# Designing an antibody Fv against a Nonomuraea single-strand DNA-binding protein

Target sequence: MDHNDVQLTGKLSGAPEHREMPSGDTQTAWRLVVRRPQPRPRAVVDTIRCVTYDPDVTAFVEGLASGDRMEVSGAIRCRIYGPPHAKVWRYVVEVASATRAPVPAAEAVVTC

Starting Fv sequence: VH: EVQLVESGGGLVKPGGSLKLSCAASGFSFKYYGMSWVRQTPEKRLEWVAMIGAITGPKYYPDSVKGRFTISRDNAKNTLYLQMSSLRSEDTAMYYCARRKNGGTYDYWGQGTLVTVSS VL: DIQMTQSPASQSASLGESVTITCLASQTNDDYRAWYQQKPGKSPQLLIYAADNLADGVPSRFSGSGSGTKFSFKISSLQAEDFVSYYCQQQEDTPATFGGGTKLEIK

A model of the two together, with the target as the first chain:
């Protein structure tokens, strides 16, 4: 049995966007900003594209403001677009569950 | 708890009209697709309308297309079915059903009876 | 549209026995198969979704299986409350088609 399991913690960037699928399902997409562990003042981040088809996850993400932290669990998916000689590979995390994540101790000490 | 409560059914003559309502509570109504499913006197289940989440594209089988209109008011958490040009074969119990992703219905209301008879 | 043929239309059985109900679809769509229970005077309730997943709170004596155009629903060790009606359902890119139903009656 093949294994594909992704767990990420990060910040919501921007507002979620919705698209109606031909099946009648609604796809919700958002960007999750995941910080790489680095000791330097400038953090390196990965901006991970997330999608969901679960209305409860959609409702949860819509309840967040940009910059709010969340933990997601799901699977990585790959789509290939374009003509045979110029294919583009795109990856998303398809989220099955999401919850609020706590602010890390280092980020909790923030001056205005 | 998830609740769906239908209303608006009754006795109507052929060619008549009715508007059904379904009051939803206990979940984020706006983000769920919703359907009307009817059960005939012969106990057959028939899908009659579906409306998508949020902006709500609408879908109908040929048997009711042009006669029935599904709609939703997300501010009032209410689903509607406007029925017109009613026929005797439209006699059924009409259920409001919440659509789970993948097209299954995880919660149903109690139903409202529509009888089309002379 | 996908046509669904559910059999049998009625089935008699005794407490503690097992029964199997079958649906034949006119086209293959394994991922969009569901089973519902309906008690007299009540609305349908989801038992099984995505062919073989139990809905929350559904006892393990209920199971779904099958692939292609044929799928099955089994009740092991029948309880008194199981003698009610059952419906299969499928969906593809358009909304649902239901089987004709099976009434399960106690001998």
């Amino acid at each position: 049995m093949d294994h594909n399991d992704v767990q990420l913690t990060g910040k919501l960037s921007g507002a979620p966007e919705h698209r109606e699928m031909p099946s009648g399902d609604t796809q919700t997409a958002w960007r999750l900003v995941v910080r790489r562990p680095q000791p330097r003042p400038r953090a390196v981040v990965d901006t991970i594209r997330c999608v969901t088809y679960d209305p409860d996850v959609t409702a949860f993400v819509e309840g967040l403001a940009s910059g709010d932290r969340m933990e997601v669990s799901g699977a990585i998916r790959c789509r290939i677009y374009g003509p045979p000689h110029a294919k583009v590979w795109r990856y998303v995390v398809e989220v099955a569950s999401a919850t609020r994540a706590p602010v890390p101790a280092a980020e909790a000490v923030v001056t205005c | 708890e998830v609740q769906l409560v239908e209303s608006g059914g009754g006795l109507v003559k052929p060619g008549g009209s009715l508007k059904l309502s379904c009051a939803a509570s206990g979940f984020s109504f706006k983000y769920y697709g919703m359907s009307w499913v009817r059960q005939t006197p012969e106990k057959r289940l028939e899908w009659v309308a579906m409306i998508g989440a949020i902006t709500g594209p609408k879908y109908y089988p040929d048997s009711v297309k042009g006669r029935f209109t599904i709609s939703r008011d997300n501010a009032k958490n209410t689903l509607y079915l406007q029925m017109s040009s009613l026929r005797s074969e439209d006699t059924a119990m009409y259920y409001c059903a919440r659509r789970k992703n993948g097209g299954t219905y995880d919660y149903w209301g109690q139903g409202t009876l529509v009888t089309v008879s002379s | 549209d996908i046509q669904m043929t559910q059999s049998p239309a009625s089935q008699s059985a005794s407490l503690g026995e097992s029964v199997t109900i079958t649906c034949l679809a006119s086209q293959t769509n394994d991922d969009y198969r569901a089973w519902y229970q309906q008690k007299p005077g009540k609305s349908p309730q989801l038992l099984i979704y995505a062919a073989d997943n139990l809905a929350d709170g559904v006892p393990s004596r209920f199971s779904g299986s099958g692939s292609g155009t044929k799928f099955s629903f089994k009740i092991s060790s029948l309880q008194a409350e199981d003698f009610v009606s059952y419906y299969c359902q499928q969906q593809e890119d358009t909304p649902a088609t239901f089987g004709g139903g099976t009434k399960l009656e106690i001998k």

The site on this single-strand DNA-binding protein has two parts. One runs from target His18 to Thr26, where strands flank a loop at Ser23. The other runs from target Tyr53 and Asp54 into a helix spanning Pro55 to Glu62. Both carry acidic side chains. In the starting Fv, CDR-H1 lies against the helix, CDR-H2 meets target His18 and Glu20, CDR-L3 reaches the Ser23 loop, and CDR-H3 touches both parts.

All structures and outcomes here are computational predictions, untested by experiment. Residues are numbered sequentially along each chain, without an antibody numbering scheme. Each variant is built on and compared with the running best, initially the starting Fv.

## The heavy-chain loops across the site

Variant 1 combines heavy-chain Tyr59Phe and Arg99Gly, and is predicted to impair binding severely. Heavy-chain Arg99 hydrogen-bonds to the backbone of target Ser23, rests against Gly24 and forms a salt bridge with Asp25, whereas heavy-chain Tyr59 only grazes the target. The variant cannot be placed reliably. Losing the arginine side chain is the likelier cause, though the substitutions are not tested separately.

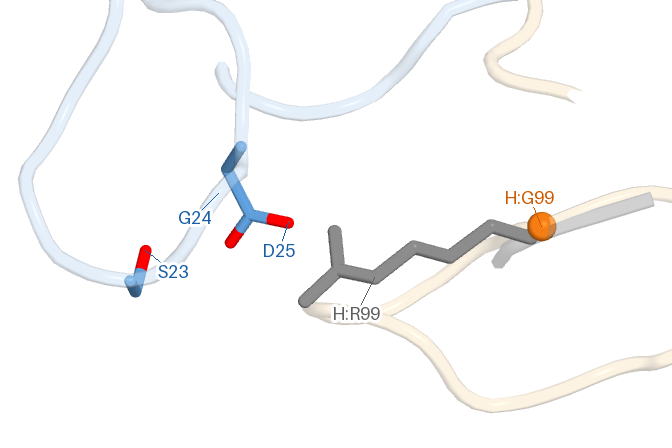
Heavy-chain Arg99Gly beside target Ser23, Gly24 and Asp25, with the old side chain in gray, the new residue in orange and the target in blue. Throughout, dashed lines are the polar contacts of just the one model drawn; some don't hold up in repeat predictions, and the text doesn't count them.

Variant 2 carries heavy-chain Tyr32Gln and Ala53Gly, which are predicted to impair binding greatly. Heavy-chain Tyr32 lies against target Pro55 and hydrogen-bonds to Asp56, while heavy-chain Ala53 makes only marginal contact. No dependable pose emerges for the variant. Glutamine can hydrogen-bond, but may be a poor replacement for an aromatic ring against proline.

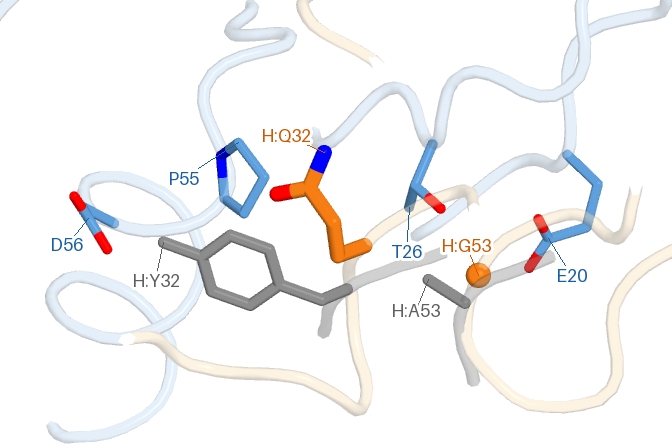
Heavy-chain Tyr32Gln and Ala53Gly with target Glu20, Thr26, Pro55 and Asp56.

Variant 3 pairs heavy-chain Tyr32Lys with Ala53Gly, and predicted binding is again sharply impaired. Lysine could in principle pair with target Asp56, yet the Fv's placement is uncertain. The missing tyrosine may explain both results, although both variants also share a glycine that could loosen CDR-H2.

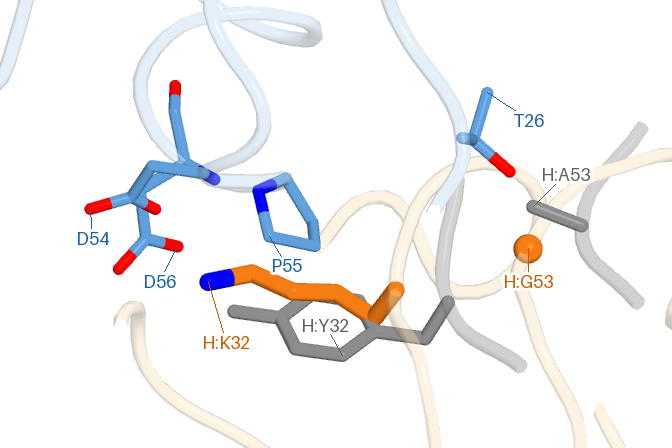
Heavy-chain Tyr32Lys and Ala53Gly with target Thr26, Asp54, Pro55 and Asp56.

Variant 4 combines heavy-chain Tyr31Phe and Met50Arg, and is predicted to improve binding. The phenylalanine keeps the tyrosine's contacts with target Thr58, Ala59 and Glu62 but gives up Pro55. Where methionine brushes target Ser23 and Gly24, arginine forms a salt bridge with target Glu20, which also gains a hydrogen bond from heavy-chain Tyr59. Charge pairing is a plausible benefit, but either substitution may contribute. Both are carried forward in the running best.

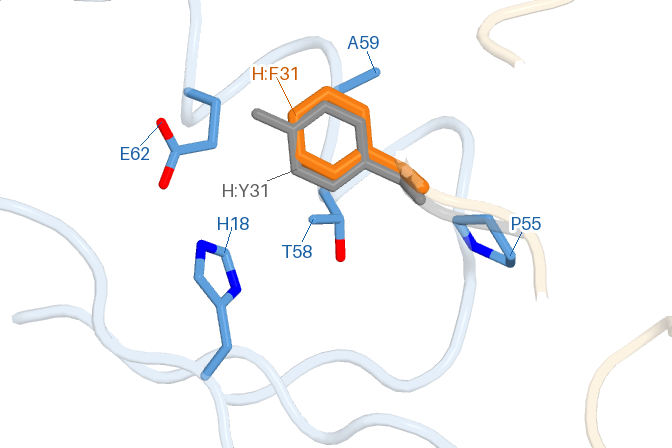
Heavy-chain Tyr31Phe near target Pro55, Thr58, Ala59 and Glu62.

## Around the target helix

Variant 5 introduces heavy-chain Asn101Phe and Gly102Ser, a pair predicted to impair binding. The asparagine contacts target Tyr53, while its replacement lies against Asp54, a charged partner that may suit a nonpolar ring poorly. Serine retains the glycine's backbone hydrogen bond to target Asp25. Heavy-chain Lys100 gains a salt bridge with target Asp54, but heavy-chain Tyr59 loses its bond to target Glu20. A new salt bridge therefore does not guarantee a net gain.

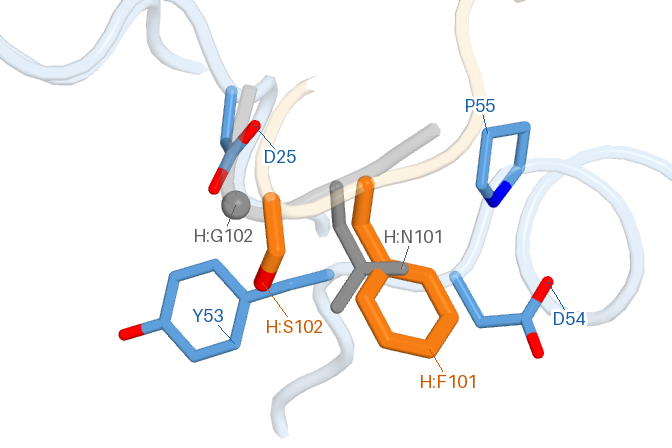
Heavy-chain Asn101Phe and Gly102Ser with target Asp25, Tyr53, Asp54 and Pro55.

Variant 6, with heavy-chain Ser28Val and Phe31Ser, leaves predicted binding about the same. Valine makes fuller contact with target Ala59. The new serine still meets target Thr58 and Ala59 and hydrogen-bonds to the Pro55 backbone, while target Glu62 trades the ring for a salt bridge with heavy-chain Lys30. These contacts may compensate for the lost ring. Neither substitution is kept.

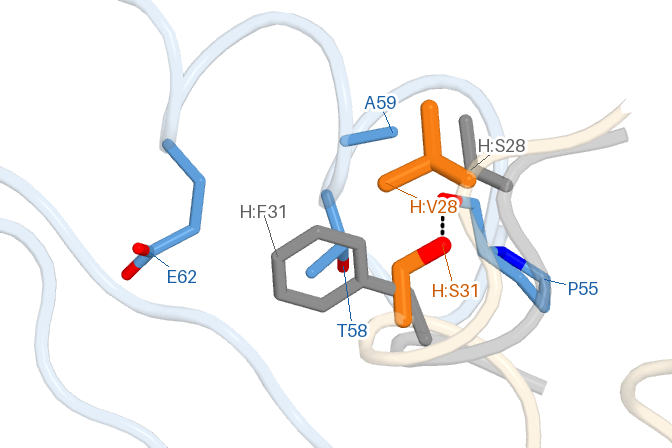
Heavy-chain Phe31Ser and Ser28Val with target Pro55, Thr58, Ala59 and Glu62.

Variant 7 brings together heavy-chain Tyr32Arg, Pro57Leu and Tyr59Arg, and is predicted to impair binding greatly. Heavy-chain Arg32 still meets target Pro55 and forms a salt bridge with Asp56, and leucine takes over the proline's contact with target Glu20, joined by heavy-chain Thr55. However, heavy-chain position 59 loses its hydrogen bond to that glutamate, and heavy-chain Arg99 no longer rests on target Gly24. The cause is not isolated, but adding positive charge near an acidic site is evidently not enough.

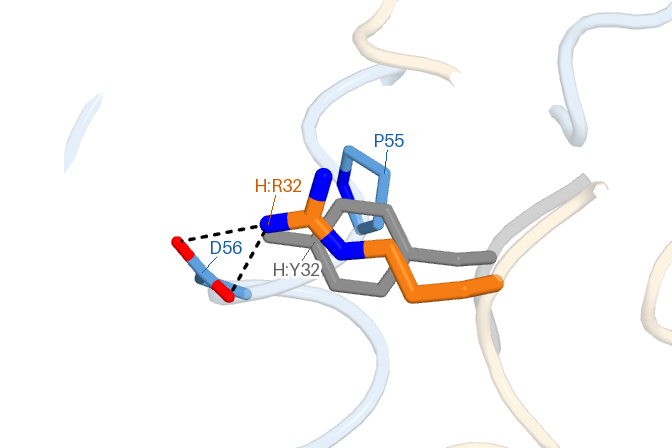
Heavy-chain Tyr32Arg beside target Pro55 and Asp56.

## The target strands and the Ser23 loop

Variant 8 pairs heavy-chain Tyr59Leu with light-chain Asp93Phe, with essentially no change in predicted binding. Leucine cannot make the tyrosine's hydrogen bond to target Glu20. The phenylalanine settles against target Pro22 and Ser23, on a loop the aspartate scarcely reaches. Gain and loss may cancel, and the running best stands.

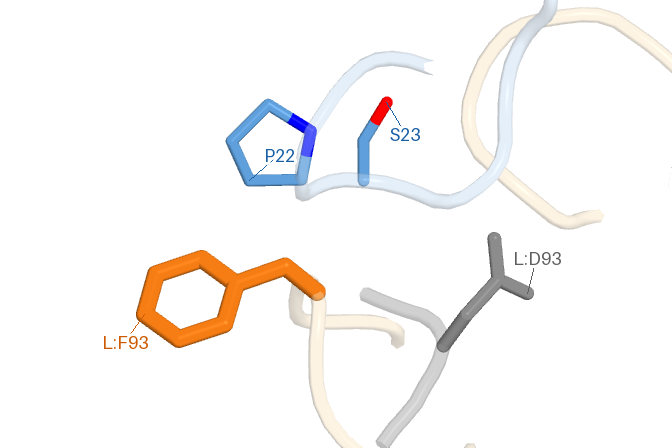
Light-chain Asp93Phe near target Pro22 and Ser23, with the earlier binder laid onto the new pose.

Variant 9 pairs heavy-chain Thr55Ser with light-chain Asp93Gly, and binding is predicted to improve. Neither threonine nor serine holds a steady target contact, and glycine drops the aspartate's faint contact with target Ser23 and Gly24. Heavy-chain Arg99 even loses its salt bridge with target Asp25, so the contacts do not explain the gain. Both substitutions enter the running best.

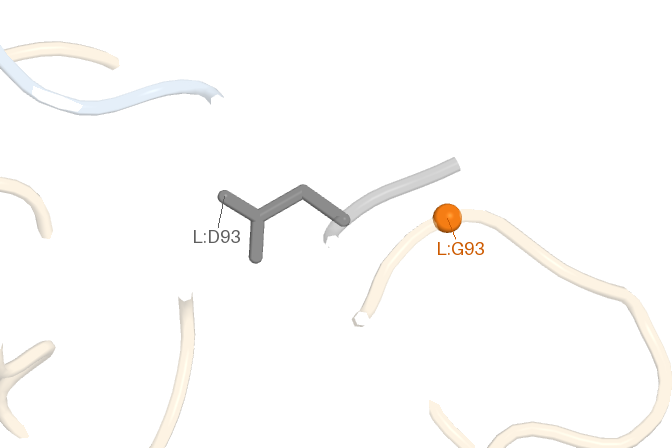
Light-chain Asp93Gly, with the earlier binder laid onto the new pose and no target residue close enough to draw.

Variant 10 carries heavy-chain Gly33Ala, Ile54Leu and Gly102Lys, which together are predicted to improve binding. Their own contacts are unchanged: position 33 has no steady partner, leucine sits against target His18, and lysine keeps the backbone hydrogen bond to target Asp25. Elsewhere, heavy-chain Arg99 regains its salt bridge with target Asp25, heavy-chain Lys100 gains one with target Asp56, and light-chain Tyr32 hydrogen-bonds to target Ser23. Replacing flexible glycines may help position neighbouring residues, though no substitution can be credited alone. All three are carried forward.

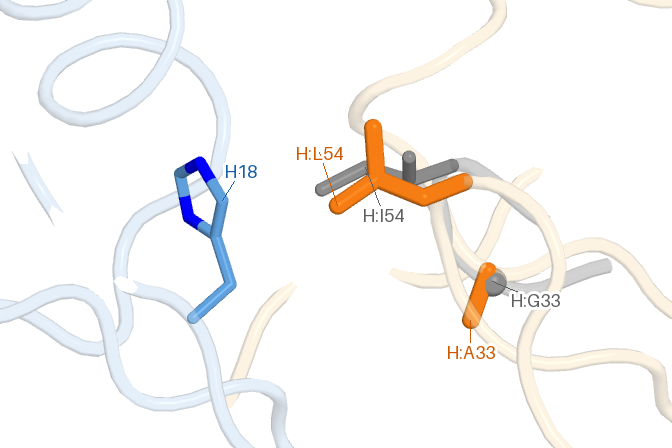
Heavy-chain Ile54Leu and Gly33Ala with target His18.

## Target Asp54, Asp56 and His18

Variant 11 introduces heavy-chain Arg50Met, Lys100Tyr and Asn101Arg, and is predicted to impair binding. In the running best, heavy-chain Lys100 forms salt bridges with target Asp54 and Asp56 and lies along Pro55. Tyrosine keeps the proline contact and hydrogen-bonds to target Asp54, but lacks the charge, a likely cost. Heavy-chain Arg50 by now only grazes target Gly24, which methionine contacts more fully, and heavy-chain position 101 stays against target Tyr53.

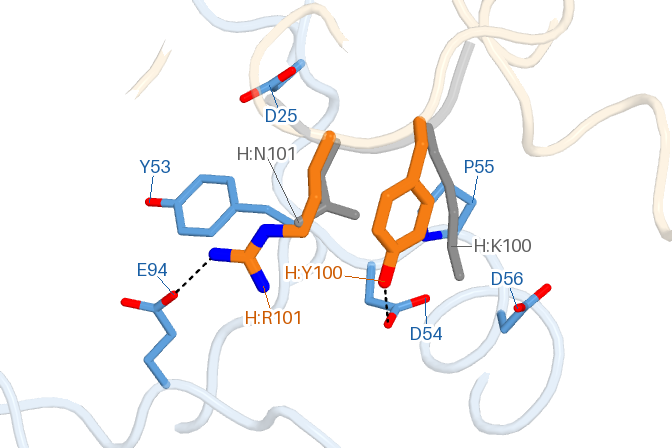
Heavy-chain Lys100Tyr and Asn101Arg near target Tyr53, Asp54, Pro55 and Asp56.

Variant 12 combines heavy-chain Leu54Glu and Gly103Ala with light-chain Gly93Gln; a large impairment of binding is predicted. Glutamate hardly reaches target His18, where leucine fits closely. The other two positions have little or no target contact before or after. Light-chain Tyr32 and Gln91 also lose their hydrogen bonds to target Ser23. Exchanging a hydrophobic contact for a negative charge near an acidic surface plausibly contributes.

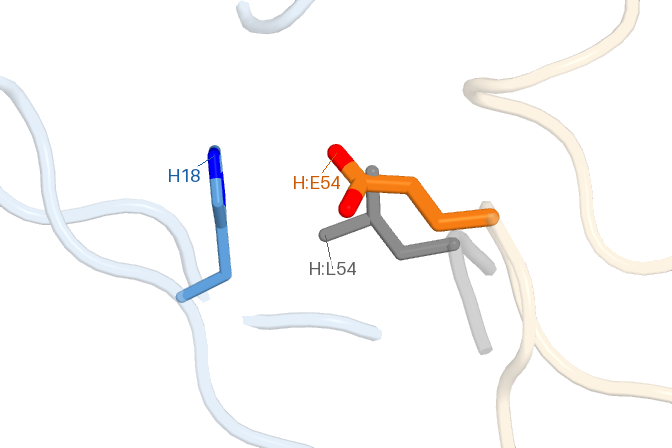
Heavy-chain Leu54Glu beside target His18.

In variant 13, heavy-chain Tyr32Gly and Lys100Asn with light-chain Glu92Ser are predicted to impair binding severely. The light-chain glutamate has no steady target contact, but the heavy-chain tyrosine and lysine both engage target Pro55 and Asp56. The variant has no trustworthy pose, probably because so much of the hold on the start of the helix goes at once.

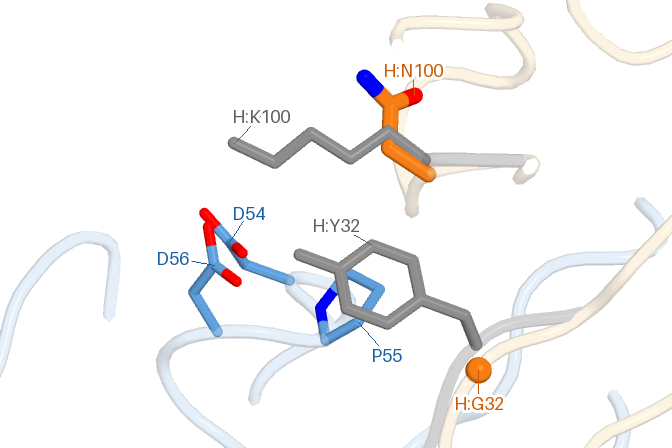
Heavy-chain Lys100Asn and Tyr32Gly near target Asp54, Pro55 and Asp56, with the variant laid onto the earlier design's pose.

Variant 14 carries heavy-chain Arg50Met and Lys100Tyr, and predicted binding is greatly impaired. Tyrosine again replaces the lysine's salt bridges with a hydrogen bond to target Asp54. Heavy-chain Met50 and Tyr59 now lie against target Gly24, while heavy-chain Arg99 loses its contacts with target Ser23 and Gly24. Variant 11 differs only by also having Asn101Arg and suffers less, so that arginine appears to soften the loss, perhaps by restoring positive charge to CDR-H3.

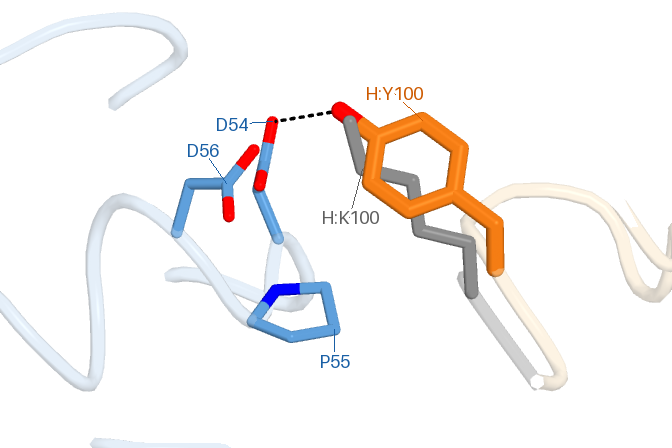
Heavy-chain Lys100Tyr with target Asp54, Pro55 and Asp56.

With heavy-chain Leu54Phe and Lys100Arg, variant 15 is predicted to bind about as well as the running best. Phenylalanine keeps the contact with target His18, and arginine keeps the salt bridges with target Asp54 and Asp56, though not the Pro55 contact. At target Ser23, light-chain Glu92 gains a contact as light-chain Gln91 loses its hydrogen bond. Preserving each position's chemical character seems sufficient here, but neither substitution is retained.

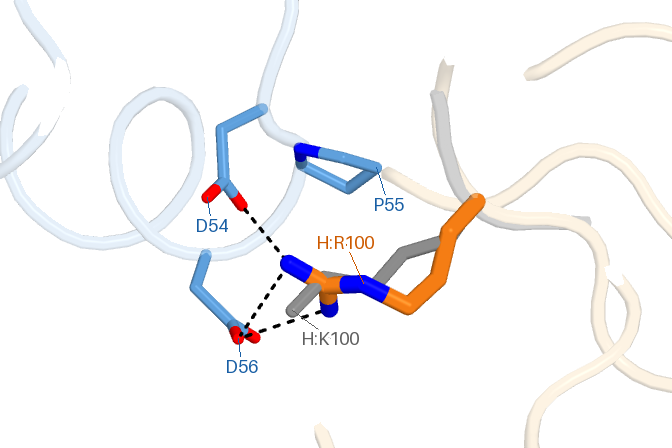
Heavy-chain Lys100Arg with target Asp54, Pro55 and Asp56.

With heavy-chain Leu54Asp and Lys100Tyr, variant 16 is predicted to impair binding sharply. Aspartate loses the contact with target His18, and tyrosine meets target Asp54 and Pro55 without pairing charges. Light-chain Tyr32 lets go of target Ser23, although light-chain Glu92 moves against it, and heavy-chain Arg99 loses its bond to the target Gly24 backbone. Variant 15 alters the same positions without harm, which points to side-chain chemistry as the cause.

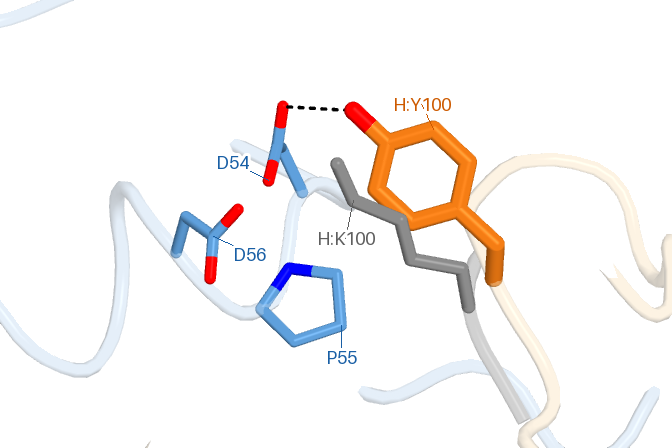
Heavy-chain Lys100Tyr beside target Asp54, Pro55 and Asp56.

## CDR-H3 between target Tyr53 and Asp25

Variant 17 pairs heavy-chain Asn101Pro with light-chain Gly93Val, and predicted binding holds roughly level. Proline contacts target Pro55 in place of Tyr53, and valine finds no steady partner. Target Asp56 gains contact with heavy-chain Tyr32 but loses its salt bridge with heavy-chain Lys100, and light-chain Gln91 loses its bond to target Ser23. Those particular bonds appear dispensable in this setting. The running best is unchanged.

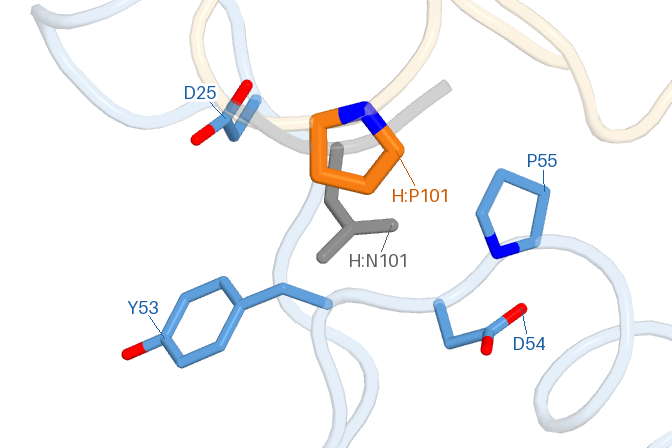
Heavy-chain Asn101Pro with target Asp25, Tyr53, Asp54 and Pro55.

Variant 18 combines heavy-chain Arg99Val and Asn101Thr, and is predicted to impair binding severely. Short, nonpolar valine keeps none of the arginine's contacts with target Ser23, Gly24 and Asp25, and threonine only skims target Tyr53 and Asp25. Heavy-chain Lys100 also loses its salt bridge with target Asp56, and light-chain Tyr32 loses hold of target Ser23. Together with variant 1, this suggests that the arginine anchors the interface, though it is never replaced alone.

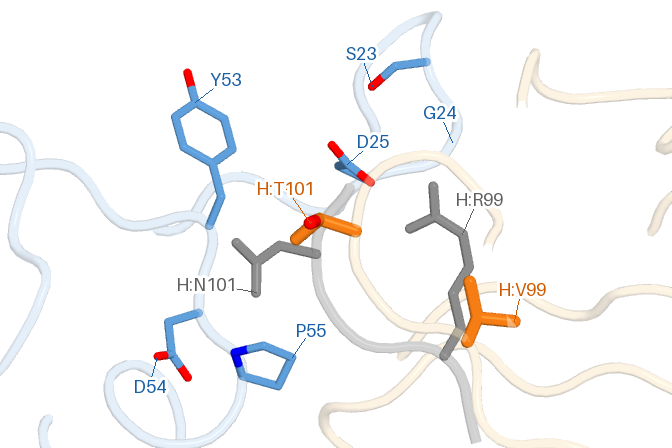
Heavy-chain Asn101Thr and Arg99Val near target Ser23, Gly24, Asp25 and Tyr53.

## The interface as a whole

The overall best is variant 10, which has a confidently modelled interface and is predicted to bind far better than the starting Fv. It carries heavy-chain Tyr31Phe, Gly33Ala, Met50Arg, Ile54Leu, Thr55Ser and Gly102Lys, plus light-chain Asp93Gly.

Final Fv sequence: VH: EVQLVESGGGLVKPGGSLKLSCAASGFSFKFYAMSWVRQTPEKRLEWVARIGALSGPKYYPDSVKGRFTISRDNAKNTLYLQMSSLRSEDTAMYYCARRKNKGTYDYWGQGTLVTVSS VL: DIQMTQSPASQSASLGESVTITCLASQTNDDYRAWYQQKPGKSPQLLIYAADNLADGVPSRFSGSGSGTKFSFKISSLQAEDFVSYYCQQQEGTPATFGGGTKLEIK

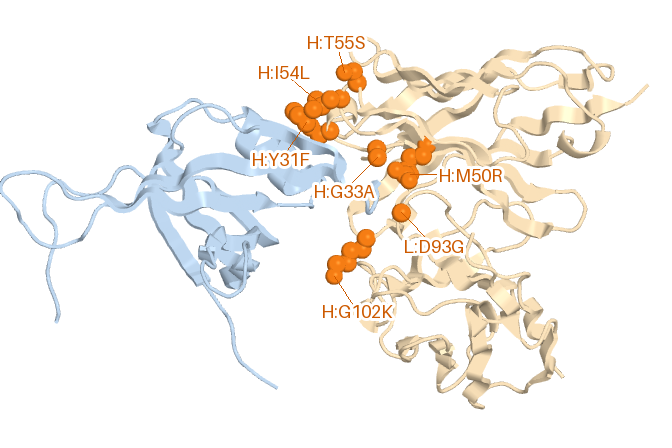
The final complex, with the target in pale blue, the binder in pale orange and side chains that differ from the start as orange spheres.

The predictions favor well-placed positive charge in CDR-H3: arginine at heavy-chain 99 for target Asp25 and the backbone of Ser23 and Gly24, and lysine or arginine at heavy-chain 100 for target Asp54 and Asp56. They also favor tyrosine at heavy-chain 32 against target Pro55 and Asp56, and a hydrophobic residue such as leucine or phenylalanine at heavy-chain 54 against target His18.

Around this core, heavy-chain Phe31 covers the helix, heavy-chain Pro57 meets target Glu20, the backbone of heavy-chain Lys102 bonds to target Asp25, and light-chain Tyr32 and Gln91 hold the Ser23 loop. Heavy-chain positions 31 and 101 and light-chain position 93 accept some variety.

The predictions disfavor designs that replace heavy-chain Tyr32, even with a basic residue, remove the charge at heavy-chain 99 or 100, or put an acid at heavy-chain 54. Because every variant changes several residues, these preferences are inferences from recurring patterns.